The target is an HTH tetR-type domain-containing protein from Paenibacillus.

Target sequence: MAETNIRDAALIHFARNGYEGASLADIAEDVGIKKPSIYAHYKGKDDLFMSVVEYACISIRQRIIGYFILNQELPLRIKLEGFFDWLQTEYETDETMKFLLRVLFFPPARLHQQVMGISNPFIERMERVLIYMLRNQVKDPKNVGIAYLTIVDGCLVELIYAGADKYQRRLQSILPIFWRGIQE

Starting binder sequence: SFKKELTEENKEELKKVVPDEADDIFEDKPIDEKTFKKIQKKLKDNGALEAALFVYIYYKRTKN

Modelled complex:
């Protein structure tokens, strides 16, 4: 209970202020505890941060899968294009999504290897799920899946760095090209 | 076969949540719409969302 409350508050602080800008004192204040009480549960800021990363990966994986379950009866193109609008909405409105996407693309330098140790399996798992969904729907589902995720990555960097208007502009360009390419 | 495309985690989720139906799925036996909906609901209710999505894909592949 106290450990979960600390993690949840920390997620918000990391999402809004970044790793460097978040402080254990501010997190403790939000939870209503003294800063030394955090150390009863976490070895320090790095340990708390990595706990938040792990939680965010699990949570966001479930939400992504939930999107595809909710839309399971939609045509493939509609689902895959709609996923970009869903991502934008989640990024703009959800602290866990905001935290995770920023950390995956811009991990703290001192924690880069630790973050990759959690995020690489998360990404590989999402890739496997996507390729499985594409089987019997497209020719060459492995490469189509990799191409789609490449578009997702490139557009998400634009969303985080330059905002929603630039994100949508990239999608308007690349998606017609992508669909023409997989029809052959 | 469907079983070969599942992770060990997915197999464990199916056995834990829908033990009666898991063996049929692992043997590539078709399931009807009523059974599919029951299985997917149980998997979703137990937080096994990836397994729930895979059962949908399985159902659609074996429907015809």
């Amino acid at each position: 209970m106290a450990e979960t409350n600390i993690r949840d508050a920390a997620l918000i602080h990391f999402a809004r202020n970044g790793y460097e800008g978040a402080s254990l004192a501010d997190i403790a204040e939000d939870v209503g505890i003294k800063k030394p009480s955090i150390y009863a549960h976490y070895k320090g800021k790095d340990d708390l941060f990595m706990s938040v990363v792990e939680y965010a990966c699990i949570s966001i994986r479930q939400r992504i899968i939930g999107y595809f379950i909710l839309n399971q009866e939609l045509p493939l193109r509609i689902k895959l294009e709609g996923f970009f609008d869903w991502l934008q909405t989640e990024y703009e409105t959800d602290e866990t999504m905001k935290f995770l996407l920023r950390v995956l693309f811009f991990p703290p330098a001192r924690l880069h290897q630790q973050v990759m140790g959690i995020s690489n399996p998360f990404i590989e798992r999402m890739e496997r799920v996507l390729i499985y969904m594409l089987r019997n729907q497209v020719k060459d589902p492995k490469n189509v899946g990799i191409a789609y995720l490449t578009i997702v990555d490139g557009c998400l960097v634009e969303l985080i760095y330059a905002g929603a208007d630039k994100y949508q502009r990239r999608l308007q360009s690349i998606l017609p090209i992508f669909w023409r390419g997989i029809q052959e | 076969s469907f079983k070969k495309e599942l992770t060990e985690e997915n197999k464990e989720e199916l056995k834990k949540v829908v033990p009666d139906e898991a063996d049929d799925i692992f043997e590539d036996k078709p399931i009807d719409e009523k059974t599919f909906k029951k299985i997917q609901k149980k998997l979703k209710d137990n937080g096994a969302l990836e397994a729930a999505l895979f059962v949908y894909i399985y159902y659609k592949r074996t429907k015809n």

All structures and binding effects described here were predicted by computation, not measured in a laboratory.

The first round made the substitution Gln40Glu in the binder's third helix, and the variant underperformed the starting design in silico. Glutamine had hydrogen-bonded to the target's Gln72, and glutamate did too, so the contacts did not explain the drop. The added negative charge may have been unwelcome here.

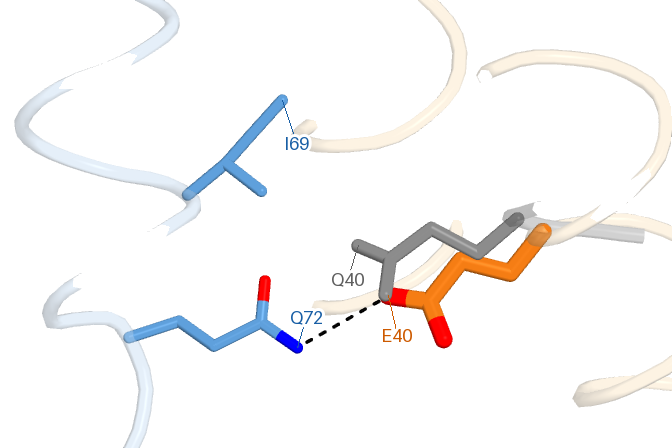
Gln40Glu beside target Ile69 and Gln72, with the old side chain in gray, the new one in orange and target residues in blue. Only one of the repeated predictions is pictured each time, with dashes for its possible hydrogen bonds; a bond that most other predictions lack is treated as absent in the text.

Glu50Lys, in the binder's fourth helix, ranked far lower than the starting design, which remained the incumbent. Glu50 had formed a salt bridge with the target's Arg125 and rested against its Val129. With lysine, the binder could not be placed reliably on the target. Reversing the charge probably turned attraction to the arginine into repulsion.

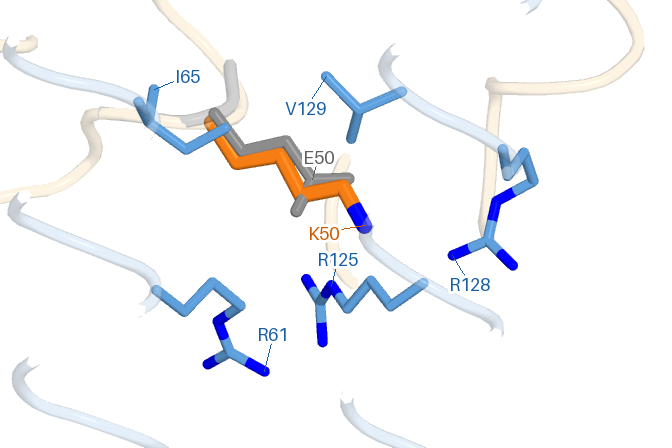
Glu50Lys laid onto the earlier design's pose, with target Arg61, Ile65, Arg125, Arg128 and Val129.

In the loop at the binder's N-terminus, Phe2Lys underperformed by a wide margin in silico. The phenylalanine ring had lain against the target's Tyr132, whereas lysine found no lasting partner. Binder Glu5 also lost its contacts with target Tyr132 and Arg135, and binder Phe54 gave way to Leu6 at target Val129. The ring may have helped hold the whole loop in position.

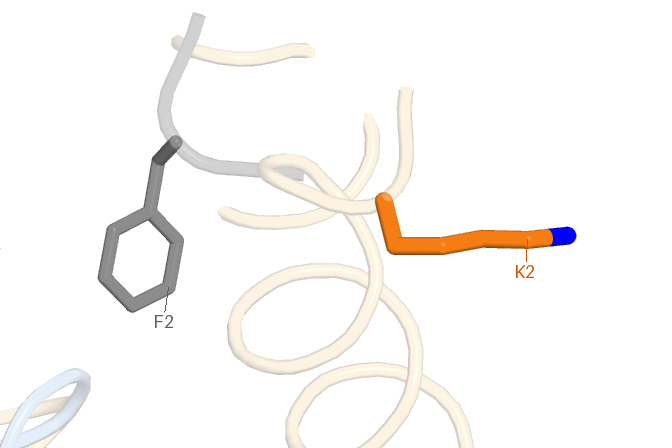
Phe2Lys, with the old binder laid onto the new pose and no target residue close enough to be drawn.

Gln40Tyr returned to the third helix and ranked far below the incumbent. Tyrosine preserved the hydrogen bond to target Gln72, but binder Leu53 lost touch with target Phe68. The bulky ring may have disturbed the packing nearby. As with glutamate, keeping the hydrogen bond was not enough to replace glutamine.

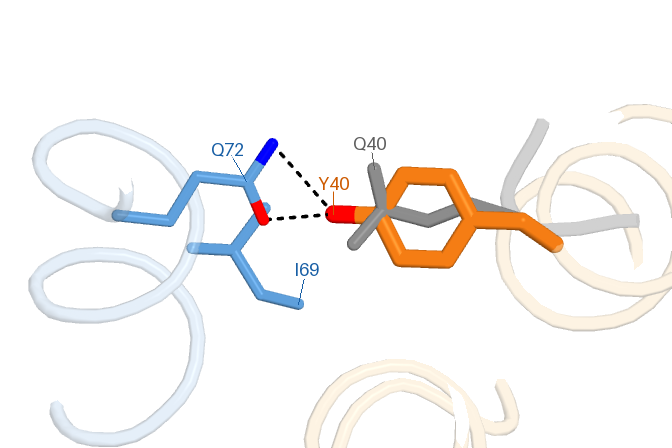
Gln40Tyr next to the target's Ile69 and Gln72.

With Phe54Tyr, in the fourth helix, the design ranked about level with the incumbent and was not kept. Both rings sat against the target's Val129 and Tyr132. The extra hydroxyl found no hydrogen-bonding partner on the target and appeared to be simply tolerated.

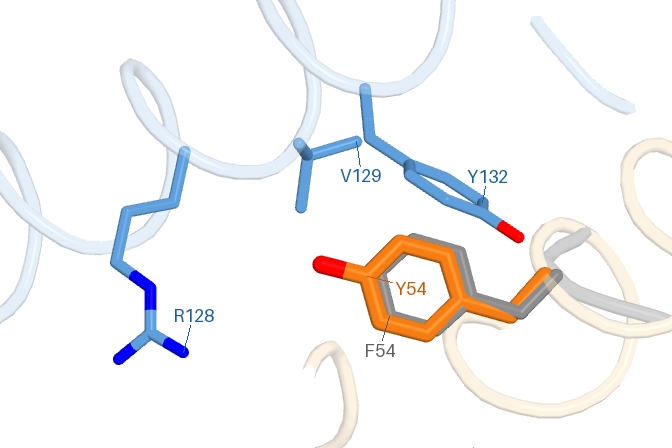
Phe54Tyr with target Arg128, Val129 and Tyr132.

Phe54Leu, at the same position, outperformed the starting design in silico and became the incumbent. Leucine kept the contacts with target Val129 and Tyr132, and the larger changes came around target Arg125. That arginine gained a hydrogen bond with the backbone of binder Glu5, another with Asn10, and a contact with Thr7. Meanwhile binder Glu9 lost its salt bridge to it, and Glu50 left target Val129. A smaller hydrophobic side chain may have let the binder's N-terminal stretch settle more favorably.

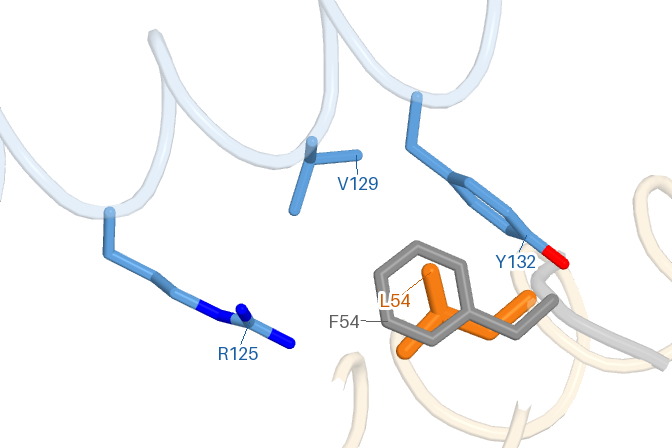
Phe54Leu with target Arg125, Val129 and Tyr132.

The next round placed Lys4Pro in the N-terminal loop, and the ranking hardly moved, so the incumbent stood. Lys4 had made no persistent contact, while proline leaned on the target's Tyr132. Binder Phe2 and Glu5 stopped packing there, although Phe2 gained a backbone hydrogen bond to the tyrosine. The loop seemed to have traded one way of engaging Tyr132 for an equivalent one.

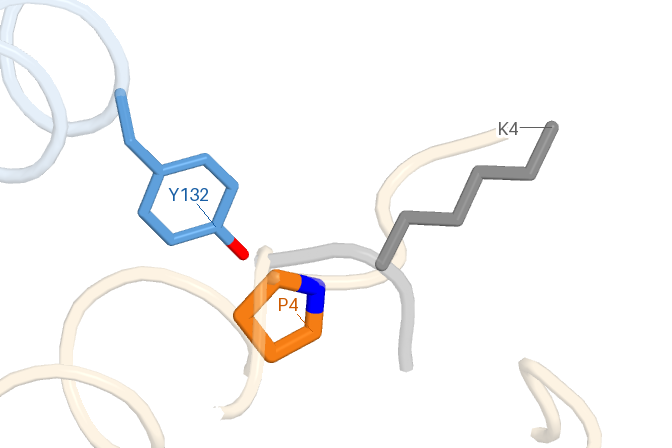
Lys4Pro near target Tyr132, with the old binder laid onto the new pose.

Arg61Asn, toward the end of the binder's fourth helix, ranked higher than the incumbent and replaced it, carrying Leu54 along. The binder's arginine had touched target Tyr132, but it had also put a positive charge close to the target's Arg135. Asparagine only grazed target Tyr132, Arg135 and Asn136. Relief of charge repulsion was the likely benefit, and it apparently outweighed the lost packing.

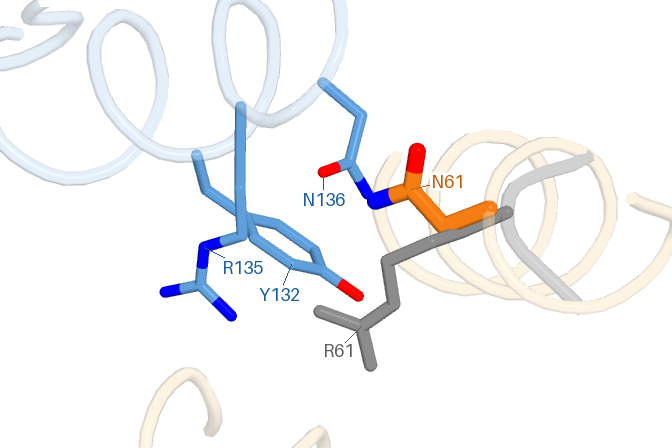
The binder's Arg61Asn with target Tyr132, Arg135 and Asn136.

One turn back along that helix, Ile57Val performed on a par with the new incumbent in silico and was set aside. Valine is shorter by one carbon, yet it still reached the target's Tyr132 and Met133. Either branched hydrophobic side chain seemed adequate for this patch.

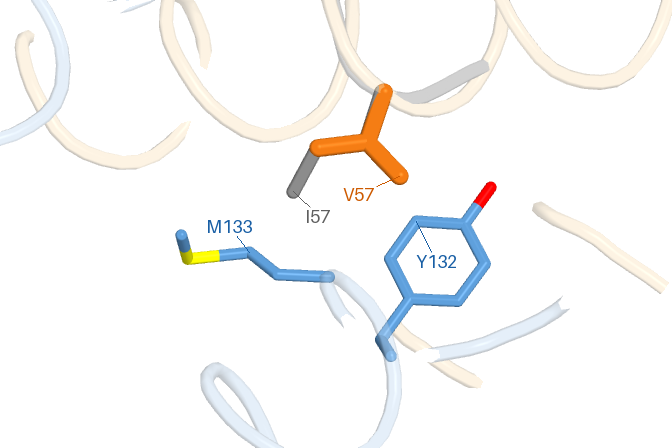
Ile57Val against target Tyr132 and Met133.

Lys4Asp, back in the N-terminal loop, left the ranking essentially unchanged and was not adopted. In the current incumbent, Lys4 hydrogen-bonded through its backbone to the target's Arg128, and aspartate did the same. A backbone bond needs no particular side chain, which probably explained why even a charge reversal mattered so little.

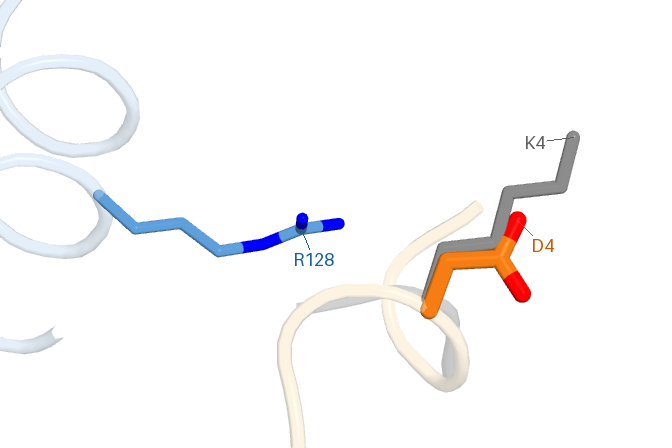
Lys4Asp beside target Arg128.

Glu50Gln, in the fourth helix, underperformed the incumbent heavily in silico. By this stage Glu50 formed salt bridges with both Arg61 and Arg125 of the target, and the glutamine variant had no dependable binding pose. Glutamine has nearly the same shape as glutamate but is neutral, which pointed to the negative charge itself as the requirement.

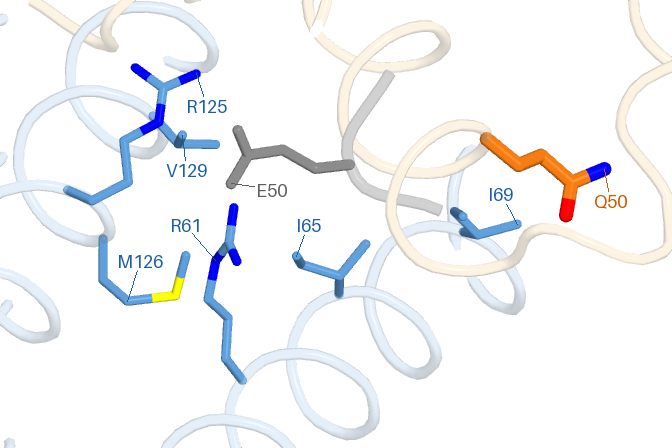
Glu50Gln laid onto the earlier design's pose, with target Arg61, Ile65, Ile69, Arg125, Met126 and Val129.

Glu50Leu also ranked far lower. Leucine replaced the salt bridges with nonpolar contacts to target Ile65 and Arg125, and the hydrogen bonds from binder Asn10 to target Arg125 and from binder Gln40 to target Gln72 disappeared. Positive, neutral polar and hydrophobic replacements had now all fared poorly, suggesting that these arginines called for an acidic partner.

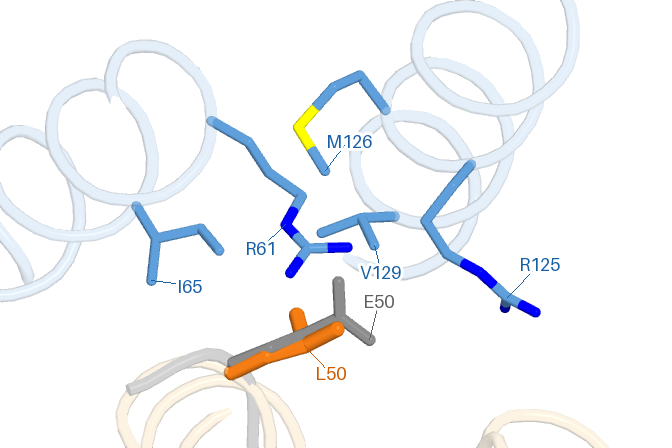
Glu50Leu among target Arg61, Ile65, Arg125, Met126 and Val129.

For Ile39Val, in the third helix, the ranking was much the same as the incumbent's, and isoleucine stayed. Neither side chain made sustained contact with the target, so a conservative trim here was unlikely to alter the interface.

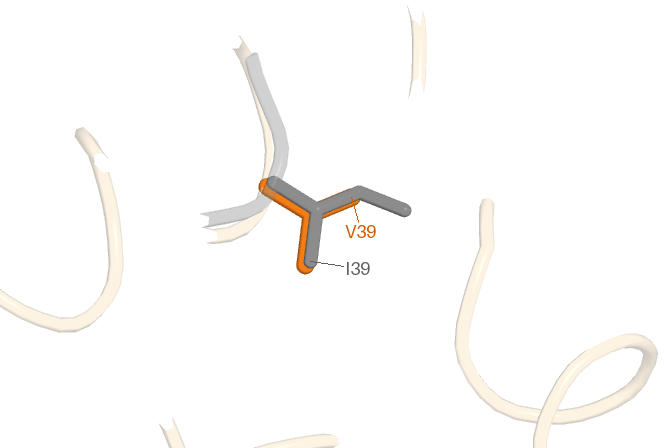
Ile39Val, with no target residue near enough to be drawn.

Leu49Ile, early in the fourth helix, roughly matched the incumbent in silico and was not carried forward. Leucine had nestled against the target's Gln62, Ile65 and Ile69. Isoleucine, equal in size but branched closer to the backbone, kept Gln62 and Ile65 and let go of Ile69. Hydrophobic character seemed to matter more here than exact shape.

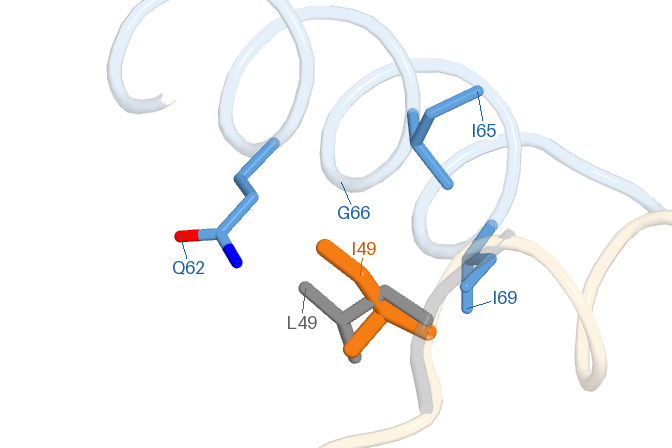
Leu49Ile with target Gln62, Ile65, Gly66 and Ile69.

In the binder's first helix, Asn10Ala ranked lower than the incumbent. Alanine could not maintain the asparagine's hydrogen bond to target Arg125 and had no stable contact of its own. Binder Glu5 lost its backbone bond to Arg125 and its salt bridge to target Arg128, and binder Glu50 lost its salt bridge to target Arg61. Binder Glu9 paired with Arg125 again, but this did not compensate. Asn10 may have organized the surrounding polar network.

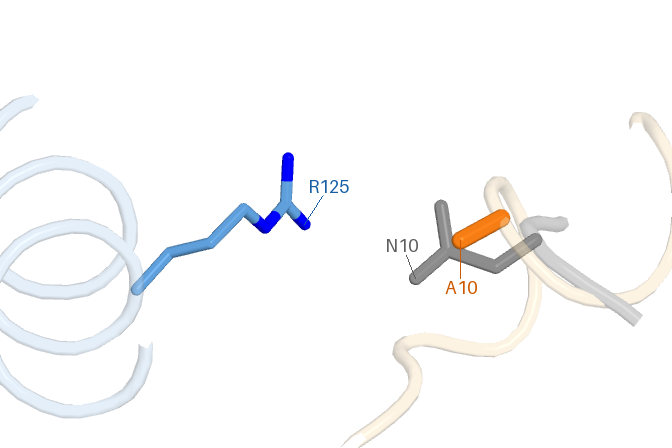
Asn10Ala beside target Arg125.

Leu53Glu, in the middle of the fourth helix, underperformed sharply in silico. Leucine had fitted against the target's Ile65, Phe68 and Ile69, and glutamate gave these up for a hydrogen bond to target Gln72. Binder Gln40 lost its own bond to Gln72, and binder Tyr56 lost contact with target Glu73. A charged group was probably too costly to bury against this hydrophobic surface.

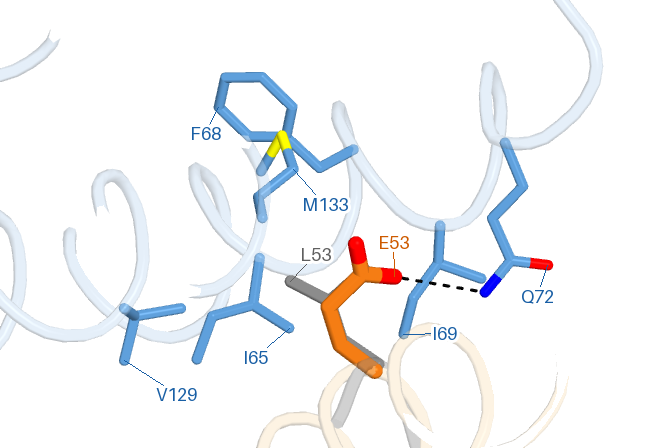
Leu53Glu with target Ile65, Phe68, Ile69, Gln72, Val129 and Met133.

The best design overall was therefore the incumbent carrying Phe54Leu/Arg61Asn. It ranked higher than the starting design, and its interface was predicted with confidence.

Final binder sequence: SFKKELTEENKEELKKVVPDEADDIFEDKPIDEKTFKKIQKKLKDNGALEAALLVYIYYKNTKN

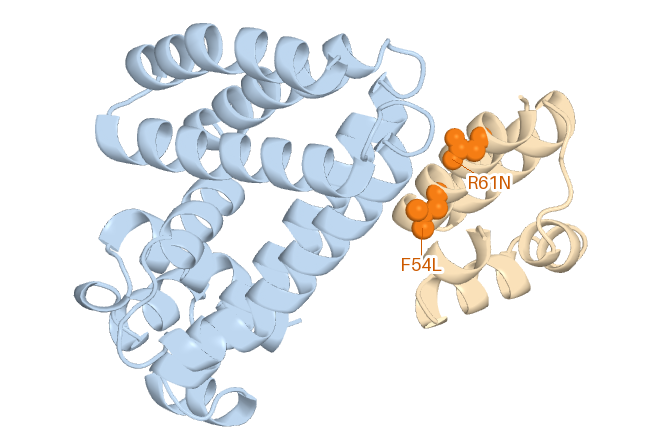
The whole final complex, with the target in pale blue, the binder in pale orange and the side chains that differ from the start as orange spheres.

Taken together, the predictions favored a binder whose fourth helix presented hydrophobic side chains at positions 49, 53, 54 and 57. Leu49 and Leu53 covered the target surface around Ile65, Phe68 and Ile69, while Leu54 and Ile57 covered target Val129, Tyr132 and Met133. Isoleucine was tolerated at 49 and valine at 57, and leucine was preferred to either aromatic residue tried at 54. In the N-terminal loop, phenylalanine at 2 was favored over lysine beside target Tyr132, whereas binder positions 4 and 39 accepted the changes tried.

Among the polar contacts, the predictions most strongly favored glutamate at 50, facing the target's Arg61 and Arg125. They also favored asparagine at 10 for target Arg125, glutamine at 40 for target Gln72, and a small neutral residue, asparagine, at binder position 61. Binder Glu5 and Tyr56 also contributed contacts, but neither was varied. By these predictions, the things to avoid were removing the negative charge at 50, placing a charge on the hydrophobic patch at 53, putting an acid or a bulky ring at 40, and leaving a positive side chain next to the target's Arg135.